The binder covers a surface of the FAS1-like dehydratase domain-containing protein from Alcaligenaceae where an exposed strand runs beside hydrophobic helix residues, bordered by charged side chains. It is a 63-residue minibinder with one strand and three helices.

Target sequence: MSGLAKILAPYIGLESEINVACDRVEAGAVRRHAQAIMDEHSMYGAVEADSRYGGAVAPALFPSMMFRRPLGSVDPVQEHAQDPDYDGNVASGAAGLPPIEPLRDYATLNGGAEVELFRYVRHGEQVQLKSRYLDIRETNGRRGPMVIVVVESEYRTSEEELLLRIKRTYIRSRV

Starting binder: MPIRIRITAEDQAEAIKRIKKALNDPVQRRRISEHLADMGRGPNDEGFLEFLALDIALKEAEH

Modelled complex:
């Protein structure tokens, strides 16, 4: 086991706090998201909603777009301008997880995703998120050593019904 | 029984190209820019565009 692998091992299996989205699923937010991804399906509209879902729904990955800064909270963009030490959470962290400090100088590349959609979220639902470092492993790439980081995020309603599970693979390089 | 879909980095990169091409249209550029701003992101935030691209790739894989 390399020295880097020993330093990374404590991060494997770390879980975030449960983060509750500051807004419920709102028709306007759904419309703006759907139009941003160029998906005009009628099931996202309240009037013509498909009854199979019990009401209007949102695009499959809409829950992942719900975790925004609440009104009145500290604005990291403004704080970054006022705080020379602000840098870590944007560069390496995943939704609510601590950044992996030994990797703070590594680049991050997309390694793909595995998505499990249990059901579409409905308008009016409240969503919560919990994430974990599912795996962190060192490997050798063509340009030198790399670290593969797999983050699992689970999106549930406030009643704890599972909506969506996403496993994202990140490739960290340039050690 | 969940719908299970694997989205490769190549699939996501292709979706990102579609989003970037869509930014040539002023209406779509405004939609994407407003959505990014709502998330606290700048208009050229590559990480957020990758995030949107997952949704596009998933939608296409459902066919």
């Amino acid at each position: 086991m390399s020295g880097l692998a020993k330093i990374l091992a404590p991060y494997i299996g770390l879980e975030s706090e449960i983060n509750v989205a500051c807004d419920r699923v709102e028709a306007g937010a759904v419309r703006r998201h759907a139009q941003a991804i160029m998906d005009e399906h009628s099931m996202y509209g309240a009037v013509e909603a498909d009854s199979r879902y019990g009401g209007a729904v949102a695009p499959a990955l809409f829950p992942s777009m719900m975790f925004r800064r609440p009104l009145g909270s500290v604005d990291p963009v403004q704080e970054h301008a006022q705080d020379p030490d602000y840098d870590g959470n944007v560069a390496s962290g995943a939704a609510g997880l601590p950044p992996i400090e030994p990797l703070r100088d590594y680049a991050t590349l997309n390694g793909g995703a595995e998505v499990e959609l249990f059901r579409y979220v409905r308008h009016g639902e409240q969503v919560q998120l919990k994430s974990r470092y599912l795996d962190i492993r060192e490997t050798n790439g063509r340009r030198g050593p790399m670290v593969i980081v797999v983050v699992e995020s689970e999106y549930r309603t406030s009643e704890e019904e599972l909506l969506l599970r996403i496993k994202r693979t990140y490739i960290r390089s340039r050690v | 029984m969940p719908i299970r879909i694997r989205i490769t980095a190549e699939d996501q990169a292709e979706a990102i190209k579609r989003i970037k091409k869509a930014l040539n249209d002023p209406v779509q550029r405004r939609r994407i820019s407003e959505h990014l701003a709502d998330m606290g992101r700048g208009p050229n935030d590559e990480g957020f565009l990758e995030f949107l691209a997952l949704d596009i790739a998933l939608k296409e894989a459902e066919h």

Every structure and every effect on binding here is computed by a predictive model, not measured. Each mutant is built on, and compared with, the best design so far, called the reference. Residues belong to the binder unless marked as the target's.

## Mutant 1

Problem: Ala9 touches target Gly111, and Phe51 lies against target Ser64, Met65 and Arg168. Identify the impact of Ala9Asn+Phe51Ile on predicted binding.

Solution: Predicted strength is essentially unaffected. Asn9 hydrogen-bonds to the backbone of target Gly112, and Ile51 retains only target Met65, suggesting the ring is dispensable.

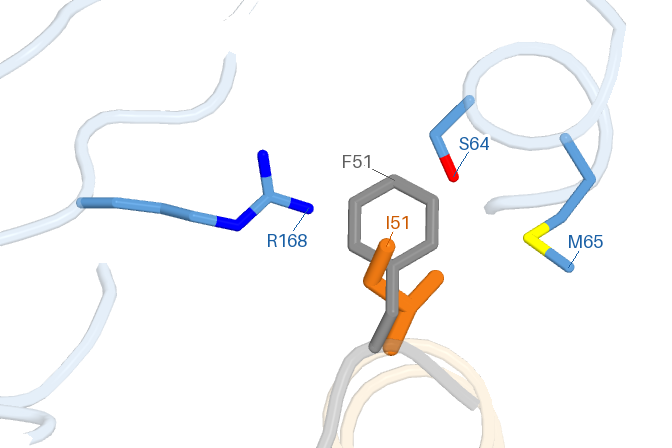
Phe51Ile, old side chain gray and new orange, with target Ser64, Met65 and Arg168 in blue. Here and below, any dashes link polar atoms that lie close in one sampled model; only those that persist from model to model count as bonds in the text.

## Mutant 2

Problem: Strand residue Arg6 grazes target Glu114, and Glu62 hydrogen-bonds to target Tyr120. How does Arg6Ser+Glu62Arg look?

Solution: Unremarkable, with modelled binding about unchanged. Ser6 hydrogen-bonds to target Glu114, and Arg62 preserves the tyrosine bond despite the reversed charge.

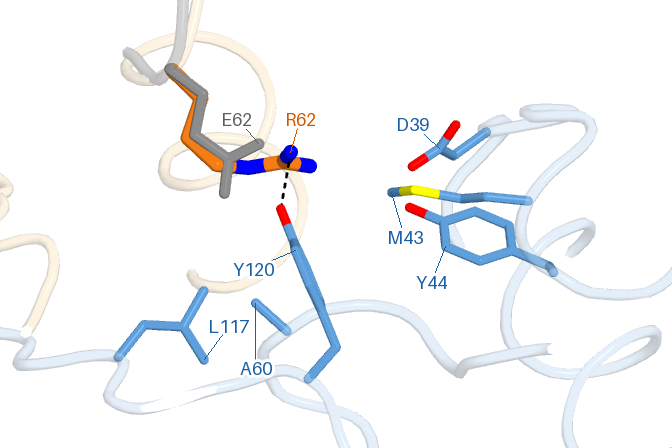
Glu62Arg with target Leu117 and Tyr120.

## Mutant 3

Problem: Arg31 in helix 2 touches target Gln35, while loop residue Gly40 has no lasting partner. Does predicted binding survive Arg31Asn+Gly40Tyr intact?

Solution: Yes, and it improves, making this the reference. Asn31 keeps the contact, and Tyr40 reaches target Arg68 and Arg69. The added surface may help, though neither substitution is tested alone.

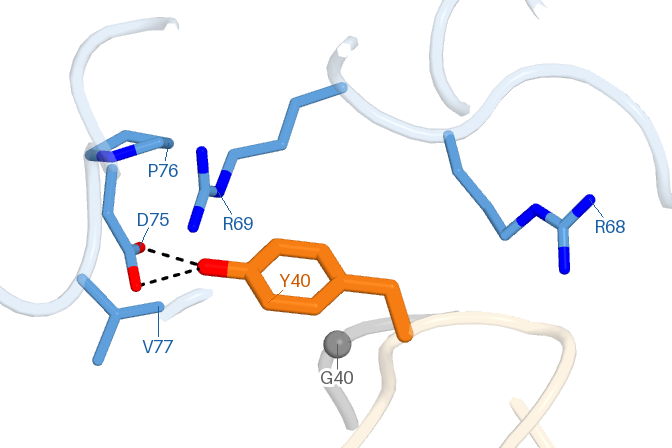
Gly40Tyr with target Arg68 and Arg69.

## Mutant 4

Problem: Met1 makes no stable contact, and Glu62 now only skims target Ala60, Leu117 and Tyr120. Is predicted binding better after Met1Pro+Glu62Leu, or not?

Solution: Better, yes, and both are carried forward. Pro1 stays unengaged, while Leu62 settles against target Leu117, so hydrophobic packing is the likelier cause.

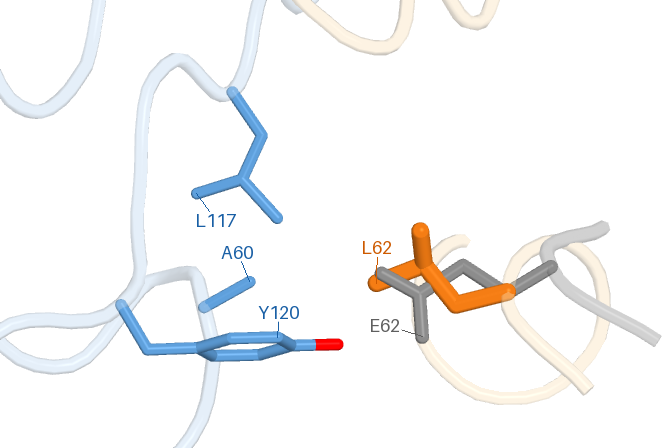
Glu62Leu with target Ala60, Leu117 and Tyr120.

## Mutant 5

Problem: His35 rests on target Arg32, His33 and Ala36, and Ile56 on target Ile37. Is His35Ala+Ile56Arg at least as good as the reference?

Solution: No, predicted binding falls far short. Ala35 hardly reaches the target helix, and Arg56 shifts to target Met38. Both lost packing and a charge in hydrophobic surroundings could contribute.

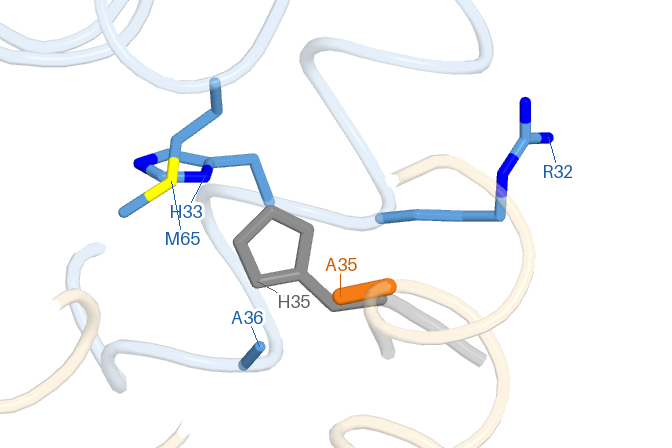
His35Ala with target Arg32, His33 and Ala36.

## Mutant 6

Problem: Arg41 brushes the loop around target Asn89. Asp55 hydrogen-bonds to target His33 and touches target Ile37 and Leu61. Identify the impact of Arg41Gln+Asp55Tyr.

Solution: Computed binding strength decreases. Gln41 remains peripheral, and Tyr55 bonds to target Ser64 instead. Its bulk may displace helix 2, where Ile32, Asp38 and Met39 lose packing.

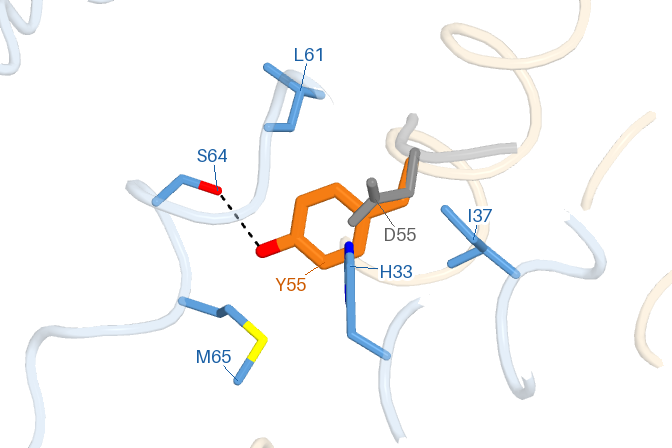
Asp55Tyr with target His33, Ile37, Leu61 and Ser64.

## Mutant 7

Problem: Ala22, Met39 and Ile56 touch target Met38, Met65 and Ile37, respectively. How does Ala22His+Met39His+Ile56Arg look?

Solution: Poor; predicted binding deteriorates sharply. His39 hydrogen-bonds to target Arg68 and the backbone of target Met65, but His22 and Arg56 largely disengage. Uncovering their hydrophobic partners probably outweighs any gain.

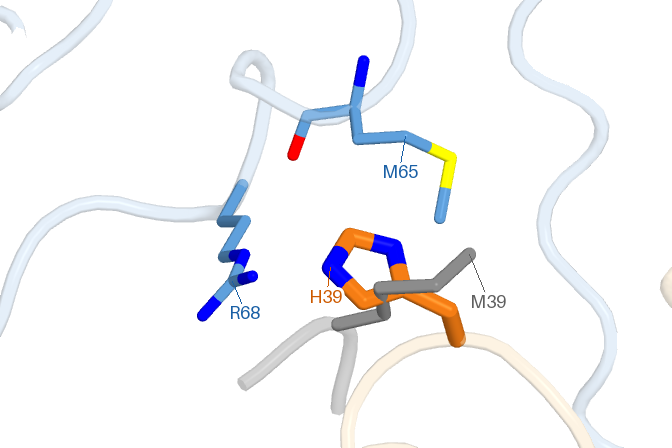
Met39His with target Met65 and Arg68.

## Mutant 8

Problem: In helix 3, Phe51 meets target Met65 and Ile56 meets target Ile37. Does predicted binding survive Phe51Glu+Ile56Arg intact?

Solution: No, it weakens. The contacts do not explain why: Glu51 gains a salt bridge to target Arg168, and Arg56 bonds to the backbone of target Ala36. Arg56 is suspect because it recurs in weakened mutants.

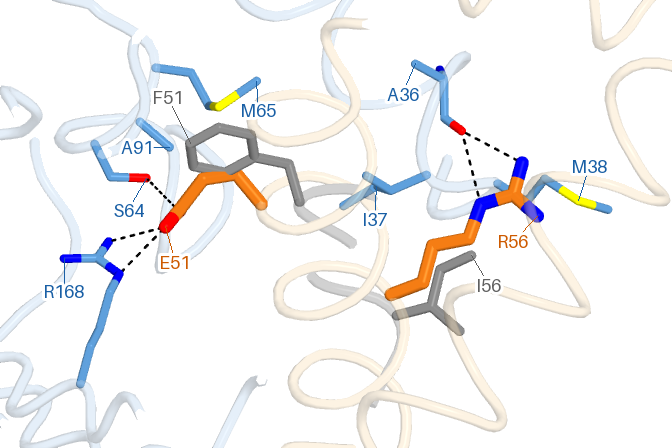
Phe51Glu+Ile56Arg with target Ala36, Ile37, Met65 and Arg168.

## Mutant 9

Problem: Thr8 and Tyr40 lightly brush target Gly112 and Arg69, respectively, while Leu54 sits against target Leu61 and Ala113. Is predicted binding better after Thr8Tyr+Tyr40Ala+Leu54Ser?

Solution: No, it is worse. Tyr8 adds little contact, Ala40 has none, and Ser54 scarcely reaches target Leu61. Losing leucine's bridge between the target's helix and strand is a plausible cause.

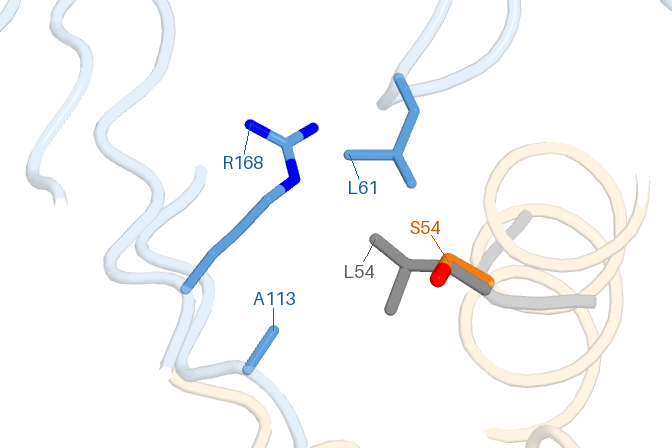
Leu54Ser with target Leu61 and Ala113.

## Mutant 10

Problem: Arg30 has no regular target partner, and Met39 and Phe51 both lean on target Met65. Does Arg30Gln+Met39His+Phe51Glu clear the bar set by the reference?

Solution: Yes, it surpasses it in predicted binding and becomes the reference. Gln30 stays free. His39 and Glu51 still touch target Met65, adding a hydrogen bond to its backbone and a salt bridge to target Arg168, respectively. Arg56 may have masked such benefits earlier.

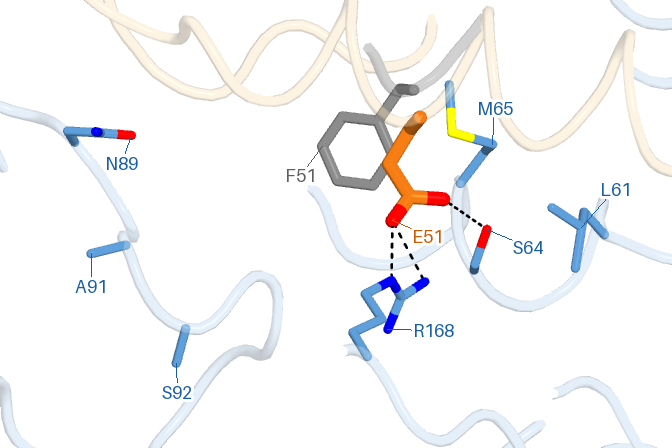
Phe51Glu with target Met65 and Arg168.

## Mutant 11

Problem: Pro2 touches target Glu116 and Phe118, and Arg41 now bonds to the backbone of target Phe67. Identify the impact of Pro2His+Arg41Lys.

Solution: Predicted binding is about the same. His2 adds a hydrogen bond to target Glu116 while Lys41 loses the backbone bond, perhaps an even trade.

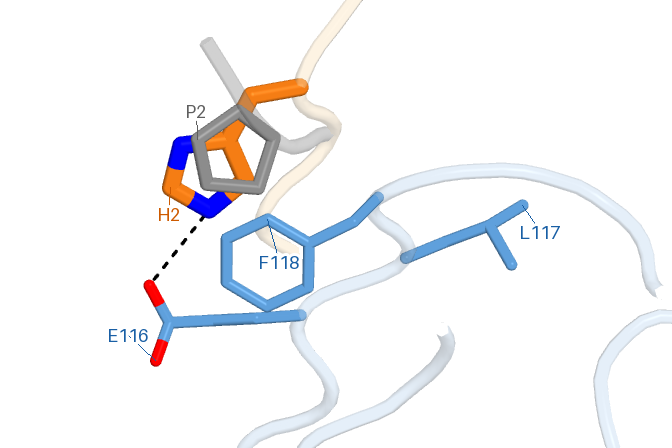
Pro2His with target Glu116 and Phe118.

## Mutant 12

Problem: Ile7 pairs backbones with target Ala113. Lys59 bonds to the backbone of target Ile37 and Met38, beside target Asp39. How does Ile7Asp+Lys59Gln look?

Solution: Poor; modelled binding deteriorates greatly. Asp7 stays paired, while Gln59 trades the backbone bonds for one to target Tyr44. Losing lysine's anchor, or placing a charge at a hydrophobic strand position, may be responsible.

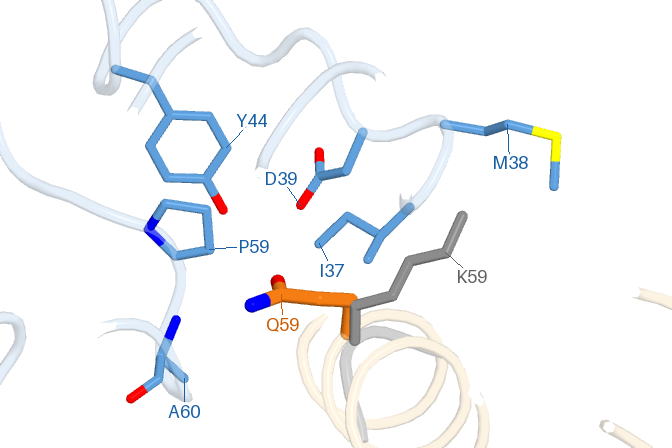
Lys59Gln with target Ile37, Met38, Asp39 and Tyr44.

## Mutant 13

Problem: Ile3 both pairs with and packs against target Leu117, and Glu50 hydrogen-bonds to target Asn110. Does predicted binding survive Ile3Phe+Glu50Ile?

Solution: Yes, intact but no better. Phe3 loses the packing yet keeps the backbone pairing, which may matter more. Ile50 replaces the hydrogen bond with packing.

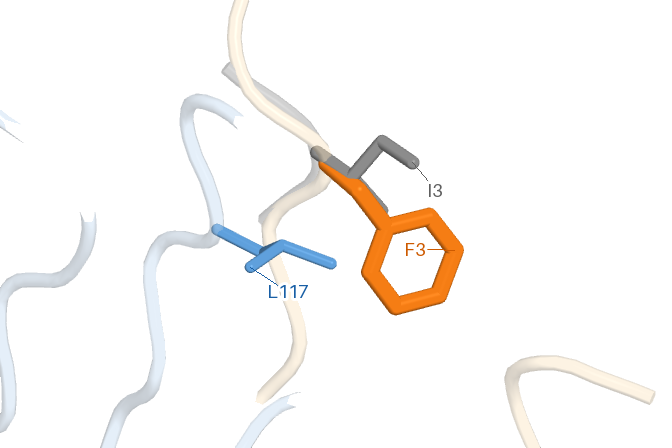
Ile3Phe with target Leu117.

## Mutant 14

Problem: Pro2 rests on target Glu116 and Phe118, and Glu50 bonds to target Asn110. Does Pro2Gly+Glu50Leu measure up to the reference?

Solution: Yes, it roughly matches it in predicted binding. Gly2 nearly lets go, and Leu50 leans on target Asn110, so neither original side chain seems essential.

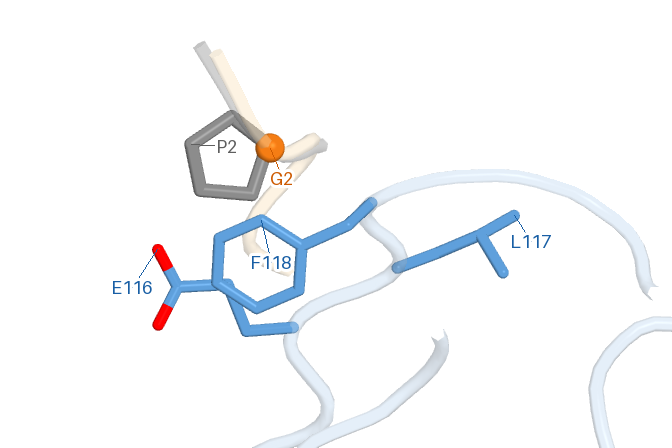
Pro2Gly with target Glu116 and Phe118.

## Mutant 15

Problem: Asn31 touches target Gln35, and loop residue Pro43 touches target Val77. Is predicted binding better after Asn31His+Pro43Thr, or not?

Solution: Not better; about unchanged. His31 keeps the same partner, and Thr43 bonds to the backbone of target Gly88, possibly offsetting the lost proline contact.

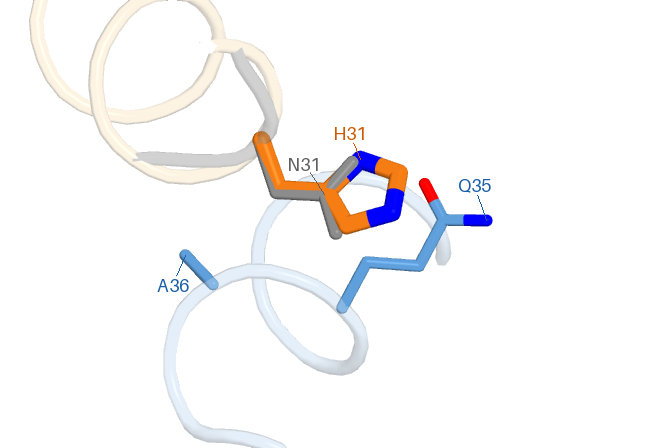
Asn31His with target Gln35 and Ala36.

## Mutant 16

Problem: Ile3 lies along target Leu117, His35 against target His33, Ala36 and Met65, and Arg41 bonds to target Phe67. Identify the impact of Ile3Phe+His35Ala+Arg41Gly.

Solution: Predicted binding strength decreases, despite new Tyr40 contacts. Phe3 stays paired, Ala35 loses packing and Gly41 loses the bond. Since Phe3 and loss of that bond are tolerated elsewhere, Ala35 is the likeliest cause, though glycine may also loosen the loop.

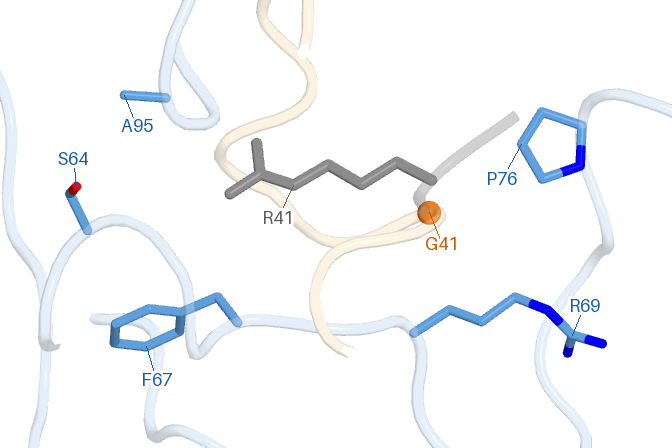
Arg41Gly with target Phe67, Arg69 and Pro76.

## Mutant 17

Problem: Ile3 meets target Leu117, Glu34 meets target Arg32, and Leu58 meets target Leu61 and Val115. How does Ile3Phe+Glu34Asp+Leu58Ile look?

Solution: Unremarkable, with computed binding much the same. Phe3 retains its backbone pairing, and Asp34 and Ile58 keep their partners, probably because their chemistry is conserved.

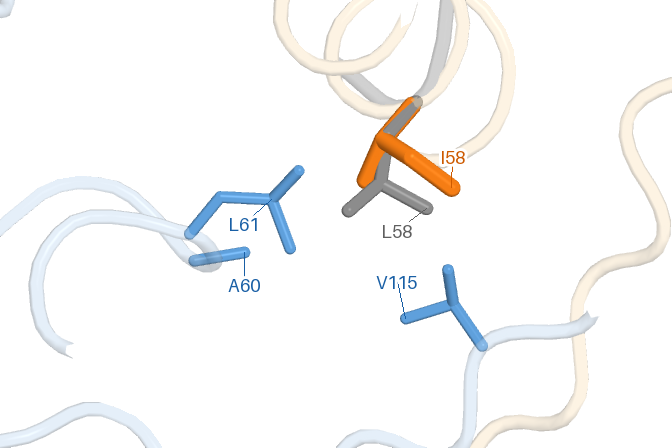
Leu58Ile with target Leu61 and Val115.

## Mutant 18

Problem: Ala37's backbone bonds to target Arg68, Leu52 touches target Ala36, and Leu54 spans target Leu61 and Ala113. Does predicted binding survive Ala37Lys+Leu52Ile+Leu54Ala intact?

Solution: No, it weakens severely. Lys37 keeps the backbone bond, but Ile52 and Ala54 hardly reach the target. As in mutant 9, stripping hydrophobic contact from helix 3 is the probable cause.

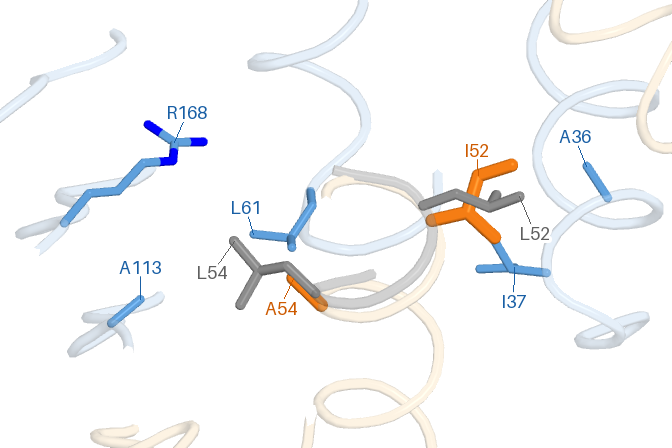
Leu52Ile+Leu54Ala with target Ala36, Leu61 and Ala113.

## What the target wants

The best design is mutant 10, predicted to bind far better than the start. It carries Met1Pro+Arg30Gln+Arg31Asn+Met39His+Gly40Tyr+Phe51Glu+Glu62Leu.

Final binder: PPIRIRITAEDQAEAIKRIKKALNDPVQRQNISEHLADHYRGPNDEGFLEELALDIALKEALH

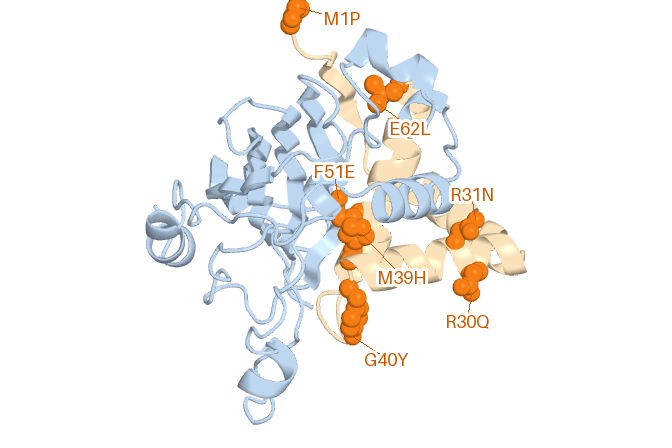
The final complex, target pale blue and binder pale orange, with side chains that differ from the start as orange spheres.

The predictions favor a strand whose positions 3, 5 and 7 pair with target Leu117, Val115 and Ala113, beside a helix with large hydrophobic side chains at 52, 54, 56, 58 and 62. Around these, they favor His35 against the target helix, Asp55 bonded to target His33, and Lys59 at the backbone of target Ile37 and Met38. Tyr40, His39 at target Met65 and Glu51 facing target Arg168 accompany gains, although none is tested alone.

Positions 2, 31, 43 and 50 appear tolerant. Judging from combined substitutions, the predictions disfavor small side chains at 35 or 54, tyrosine at 55, arginine at 56, and aspartate at 7 together with the loss of Lys59.